Q: The target here is a YcaO domain-containing protein from Streptomycetaceae, and the sequence may be one domain of it. The binder is a minibinder of 91 residues.
Target sequence: MTIDAYLGTIDRLRRREFPAVPGRSAMVESGPGFHIAGLRIGQELGDADPAEVAEAAEEFEAELTALATALSLRWGEPRTIDLAGPLERTARGLPVRPPLDTLCGYVPWMHGWRVPGRWIGVGVGQGGPGLPFQLLAAVGEAG
Starting binder sequence: MIEQARFLIEFLKNASGAAIERLIFNLVRALLLLSKDDSDEAKEVKKEIFEEFKKVSDEIKNNEKLREFLEYISDNSDDDDFKKAIAEILK
How does the starting design sit on the target?

A: The model can't say with any assurance. The binder is a small helical protein, but its predicted placement is too uncertain for any contact to be read from it. Everything discussed here, structures and binding outcomes alike, is computed, and nothing has been measured at the bench. The starting design serves as the first current lead, and each mutant is compared with whichever design leads at the time.

Q: The first mutant has one change, F to L at position 11, in the binder's helix 1. What happens?

A: Predicted affinity decreases, so the starting design remains the current lead. The change swaps an aromatic ring for a smaller, still greasy side chain. Neither version has a placement that can be trusted, so the contacts don't explain the result.

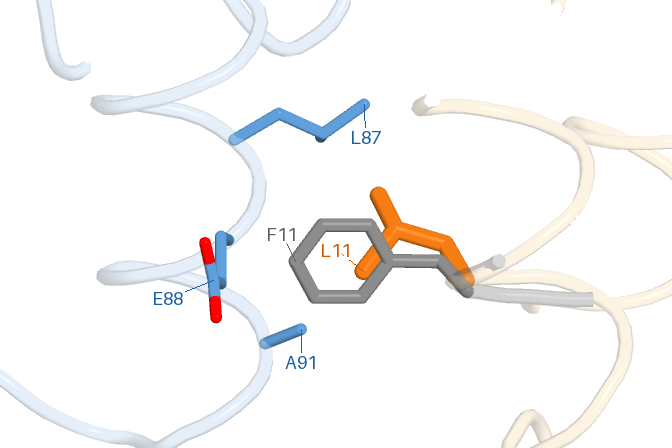
F to L at position 11, with the old side chain in gray, the new one in orange and target residues L87, E88 and A91 in blue. Only one of the repeated predictions is pictured each time, with dashes for its possible hydrogen bonds; the description keeps to bonds found in a majority of the models.

Q: Next is Q to E at position 4, also in helix 1. How does that mutant do?

A: It is predicted to destabilize the complex, and the lead keeps Q4. The two side chains are close in size, but E brings a negative charge where Q is neutral. With no reliable pose on either side, blaming the charge would be a guess.

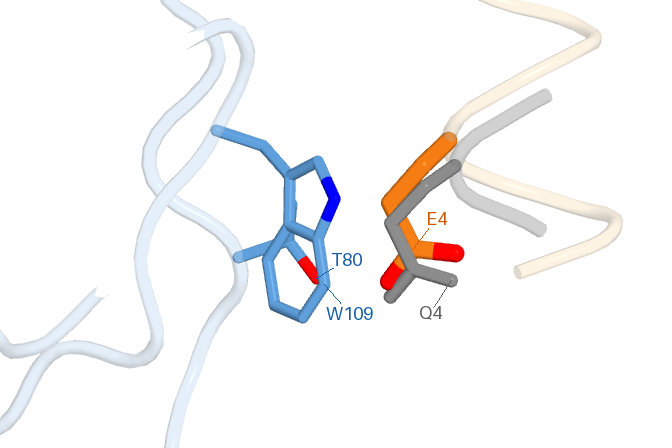
Q to E at position 4, with target residues T80 and W109.

Q: What about E to R at position 68, in helix 4?

A: Predicted affinity decreases here too, and E68 stays. The change reverses the charge and lengthens the side chain. Again there are no dependable contacts before or after, so the cause remains open.

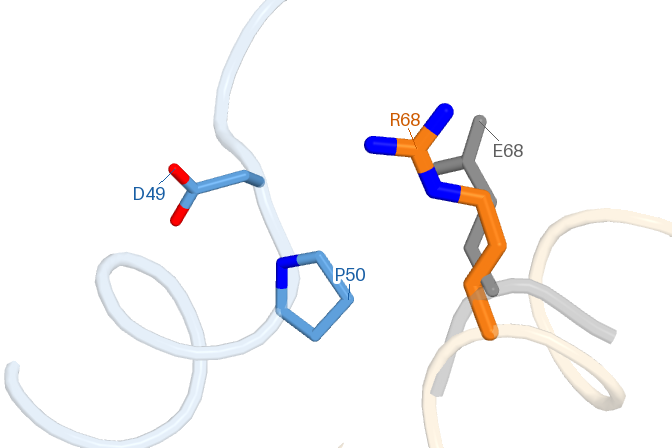
E to R at position 68, with target residues D49 and P50.

Q: The next mutant combines three changes: F to N at position 7 in helix 1, and F to W at position 25 and L to V at position 32, both in helix 2. What do they do together?

A: Predicted affinity increases, and all three changes carry forward into a new current lead. The pose also becomes clear enough to read. The binder's N7 hydrogen-bonds to the target's D82, W25 hydrogen-bonds to Q126 while lying against Q126 and P129, and V32 rests on A54. A plausible reading is that polar N suits the charged D82 and the broad W ring suits a proline, but the three arrive together, so none can be given the credit.

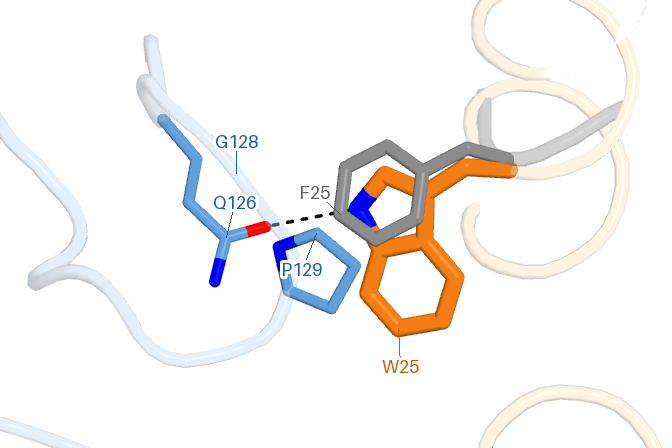
F to W at position 25, with target residues Q126, G128 and P129.

Q: On that lead, the next mutant changes L to M at position 23 and V to Y at position 32, both in helix 2, and Y to R at position 72 in helix 4. What is the outcome?

A: The trio is predicted to destabilize the complex severely, so the lead is unchanged. Before the changes, L23 sits against the target's L87, V32 against A54, and Y72 against P50, A51 and A54. Afterwards no trustworthy contact remains at any of the three. Large or charged side chains probably fit poorly beside small, greasy A54, though the mutant can't show which change does the harm.

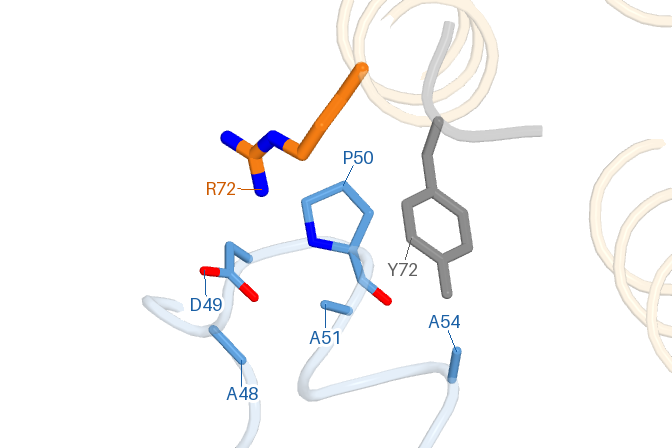
Y to R at position 72, laid onto the earlier design's pose, with target residues A48, D49, P50, A51 and A54.

Q: Now a single change, N to R at position 26 in helix 2. How does it fare?

A: Predicted affinity decreases sharply, and N26 stays. In the lead, N26 rests against the target's P108; with R, the placement is no longer reliable. The longer, charged side chain may be hard to accommodate where compact N fits.

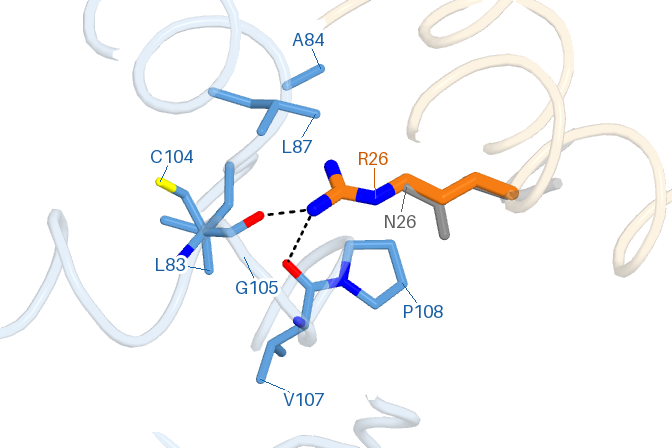
N to R at position 26, with target residues L83, A84, L87, C104, G105, V107 and P108.

Q: The next mutant has A to L at position 15 and S to D at position 16, both in the loop after helix 1, plus F to Y at position 69 in helix 4. What does the model say?

A: It predicts a less stable complex, and none of the three is kept. In the lead, A15 lightly meets the target's E88, S16 lightly meets E88 and A91, and F69 lies against P50 and V53. The mutant gives no dependable contacts at these positions. Putting negative D near negative E88 is a likely liability, but the shares of the three changes can't be separated.

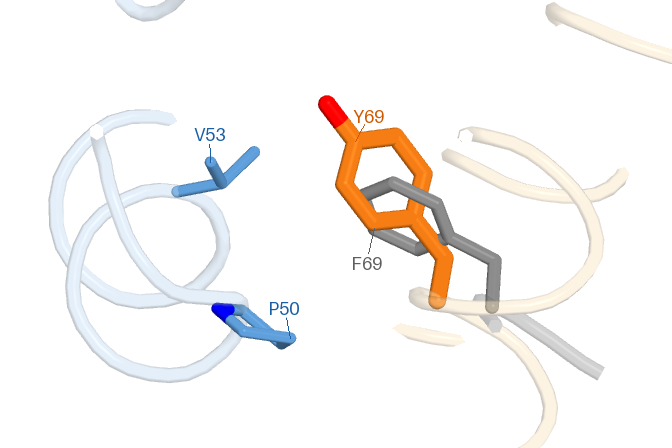
F to Y at position 69, with target residues P50 and V53.

Q: F to Y at position 69 appears again, now with R to F at position 29 in helix 2 and K to A at position 36 in the following loop. What happens?

A: Predicted affinity decreases by a large margin, so the lead stands. R29's side chain hydrogen-bonds to the target's backbone at V124, and K36 lightly meets E58, a residue of opposite charge. F can't make that hydrogen bond and A has no charge, which may account for part of the loss. F69's contacts with P50 and V53 are also gone, and nothing here isolates any one change.

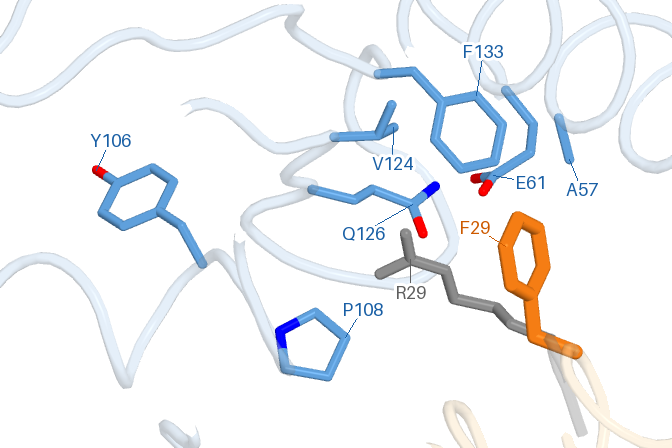
R to F at position 29, laid onto the earlier design's pose, with target residues A57, E61, Y106, P108, V124, Q126 and F133.

Q: And N to G at position 14, near the end of helix 1?

A: This single change is predicted to destabilize the complex strongly, and N14 is retained. N14 makes only slight contact with the target's E88 and R92, which seems too little to explain so large a drop. G is a poor helix former, so the damage may lie in the binder's own fold.

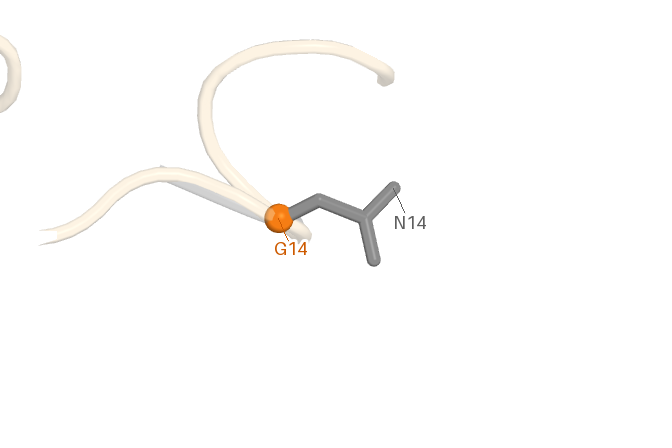
N to G at position 14, with no target residue close enough to be drawn.

Q: Another change to G comes next: F to G at position 11, also in helix 1. What does that do?

A: Predicted affinity increases greatly, and G11 joins the current lead. F11 had rested against the target's A84 and G85, whereas G11 only grazes A84. Contacts appear elsewhere: E3 hydrogen-bonds to T80, N7 lies against D82, and L23 reaches A84. Removing the bulky ring may let its neighbors settle closer, a gain that outweighs the lost contact and the usual cost of G in a helix.

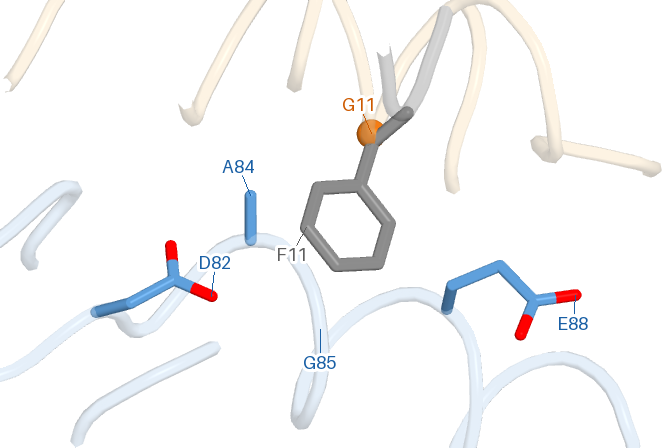
F to G at position 11, with target residues D82, A84, G85 and E88.

Q: With G11 in place, the next mutant changes N to F at position 7, the residue the starting design had there. Does it matter?

A: Hardly: predicted affinity stays about where it was, and the lead keeps N7. N7 lies against the target's D82, while F7 lies against both T80 and D82. The extra contact brings no clear benefit, perhaps because a greasy ring gains little beside a charged residue.

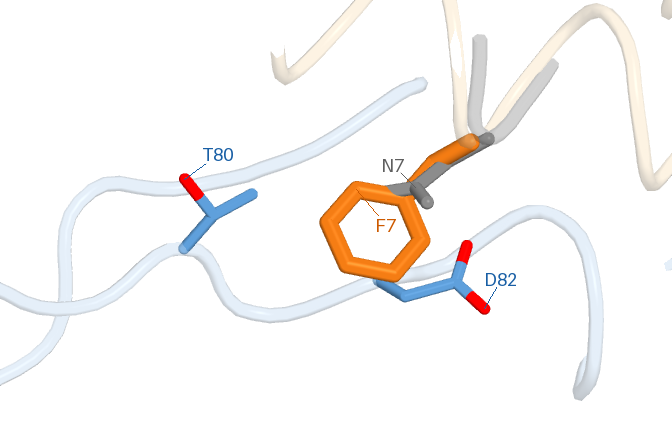
N to F at position 7, with target residues T80 and D82.

Q: What about L to F at position 66, in helix 4?

A: Predicted affinity increases, and F66 is carried forward. Neither L66 nor F66 holds a steady contact with the target, so the interface doesn't explain the gain. The larger ring might pack better within the binder itself, but that is only an inference.

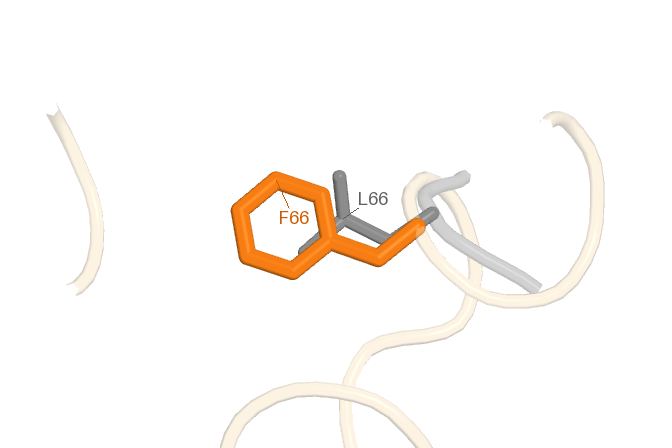
L to F at position 66, with no target residue close enough to be drawn.

Q: N to R at position 26 now returns, on a lead that carries G11 and F66. What is the result this time?

A: Predicted affinity is essentially unchanged, so N26 stays in the lead. R26 still lies against the target's P108 and adds side-chain hydrogen bonds to the backbone of C104 and G105. In exchange, L8 loses P108, and R22 loses its hydrogen bonds to the backbone of Q126 and G127. The gains and losses seem to cancel. On the earlier lead the same change did great harm, so its effect depends on the rest of the binder.

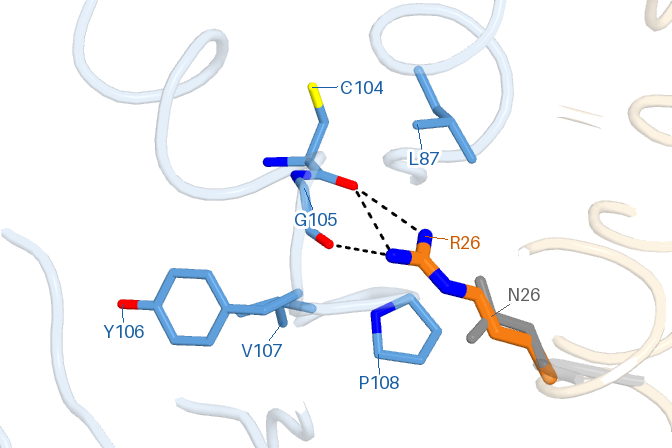
N to R at position 26 on the later lead, with target residues L87, C104, G105, Y106, V107 and P108.

Q: Next, W to Y at position 25 in helix 2, on its own. How does it compare?

A: It is predicted to destabilize the complex, and W25 remains. Y25 keeps the same listed partners, a hydrogen bond to the target's Q126 and contact with Q126 and P129, so the contact list doesn't account for the loss. W's larger aromatic surface may simply cover more of this patch.

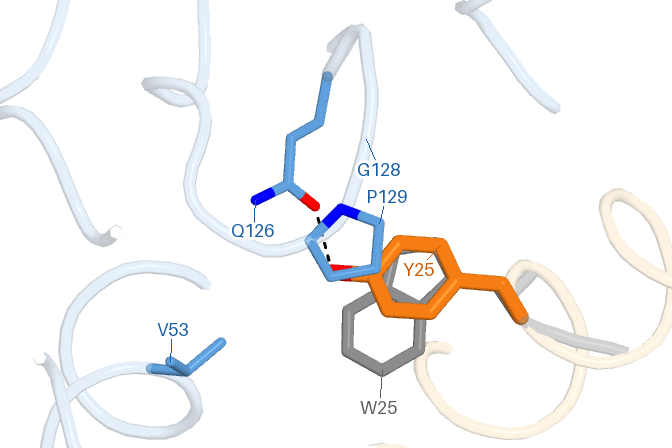
W to Y at position 25, with target residues V53, Q126, G128 and P129.

Q: The following mutant joins W to Y at position 25 and N to R at position 26 with K to E at position 65 in helix 4. What happens?

A: Predicted affinity decreases drastically, and the lead is untouched. Y25 now touches only P129, without the hydrogen bond to Q126. R26 bonds to the backbone of C104 and still meets P108, and E65 lies against P129 just as K65 did. Elsewhere, L8 loses P108, A19 loses L87, and R22 loses its bond to the backbone of Q126. On this lead, the change at 25 alone is harmful and the one at 26 is neutral; K65 has no test of its own, so the extra damage could come from it or from the combination.

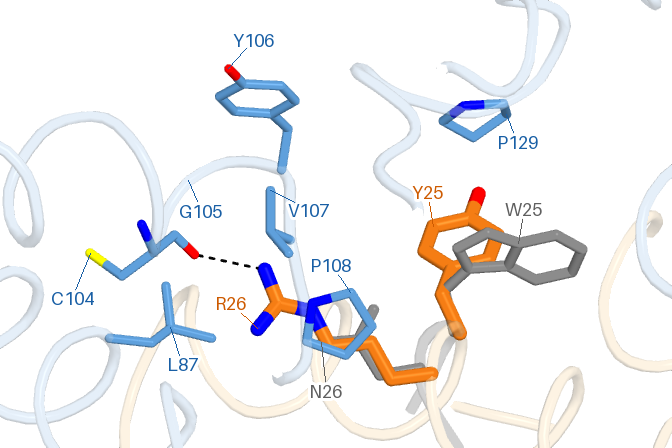
W to Y at position 25 and N to R at position 26, with target residues L87, C104, G105, Y106, V107, P108 and P129.

Q: Now M to Y at position 1, at the start of the chain, R to K at position 29 in helix 2, and Y to L at position 72 in helix 4. What is predicted?

A: A far less stable complex, so all three original residues stay. In the lead, M1 lies against the target's W109. R29 rests on P108 and F133 and hydrogen-bonds to the backbone of V124, and Y72 covers P50, A51 and A54. None of these contacts can be read with confidence in the mutant. K keeps the positive charge of R but has fewer hydrogen-bonding groups, and L lacks Y's ring; either could contribute, and the mutant doesn't separate them.

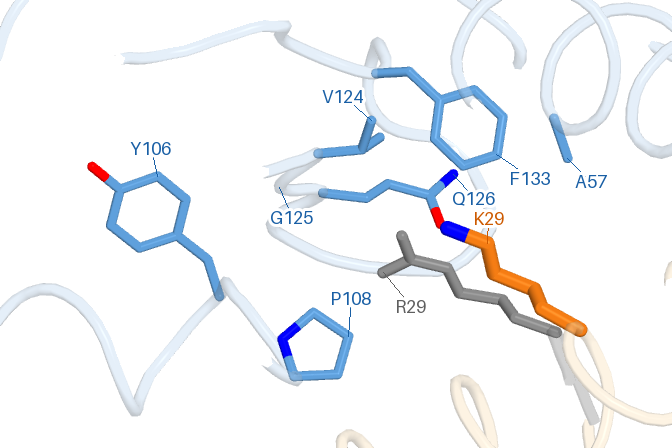
R to K at position 29, laid onto the earlier design's pose, with target residues A57, Y106, P108, V124, G125, Q126 and F133.

Q: And Q to L at position 4, in helix 1?

A: Predicted affinity decreases heavily, and Q4 stays. Q4 hydrogen-bonds to the target's T80 and also lies against W109. L is greasy and can't make that hydrogen bond, which probably matters here; the mutant has no reliable pose.

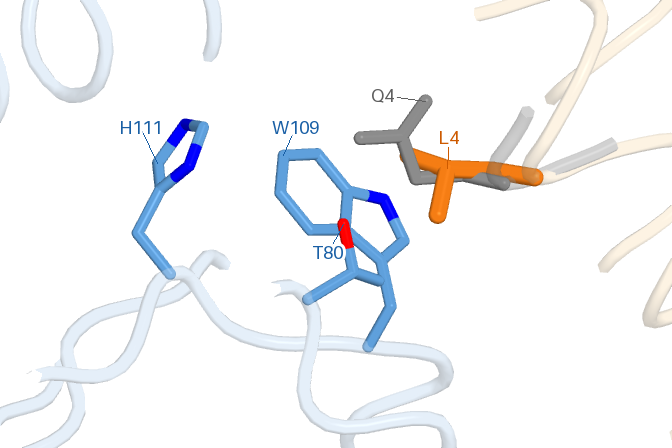
Q to L at position 4, with target residues T80, W109 and H111.

Q: Which design finishes as the best, then?

A: The lead that carries N7, G11, W25, V32 and F66. Its predicted affinity is far higher than the starting design's, and its modelled interface is now confident.
Final binder sequence: MIEQARNLIEGLKNASGAAIERLIWNLVRALVLLSKDDSDEAKEVKKEIFEEFKKVSDEIKNNEKFREFLEYISDNSDDDDFKKAIAEILK

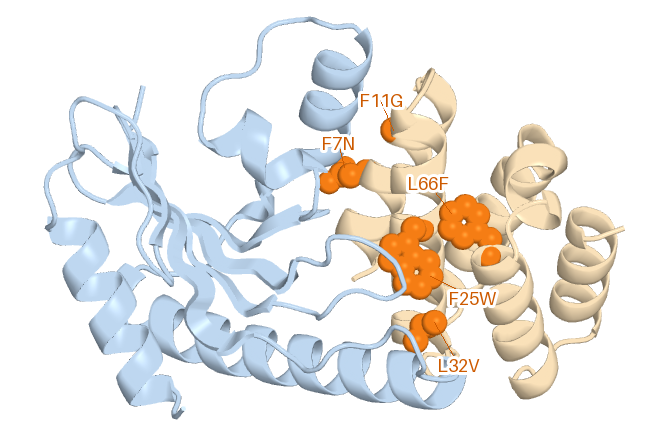
The whole final complex, with the target in pale blue, the binder in pale orange and the side chains that differ from the start as orange spheres.

Q: What does this target want from a binder?

A: The predictions favor a helical face that is mostly greasy, with a few well-placed polar groups. In helix 1, position 4 wants a neutral polar side chain for T80 and W109, since both E and L do worse. Position 11 favors G, while position 7 accepts N or F about equally in the later lead. N14 is worth keeping.

In helix 2, W25 is preferred over Y beside Q126 and P129. L23 suits A84 and L87, and compact V32 suits A54, though their replacements were only tested in groups. R22 and R29 reach the target's backbone through their side chains; R22 is untested, and both replacements of R29 came with other changes. N26 is the safer choice, as R ranges from neutral to very harmful.

In helix 4, F69 and Y72 offer aromatic cover for the stretch from P50 to A54, again with evidence only from grouped changes. F66 helps for reasons the contacts don't show.

The things to avoid are bulk at position 11, charge or grease in place of Q4, and, more tentatively, negative charge near E88 and the loss of R29.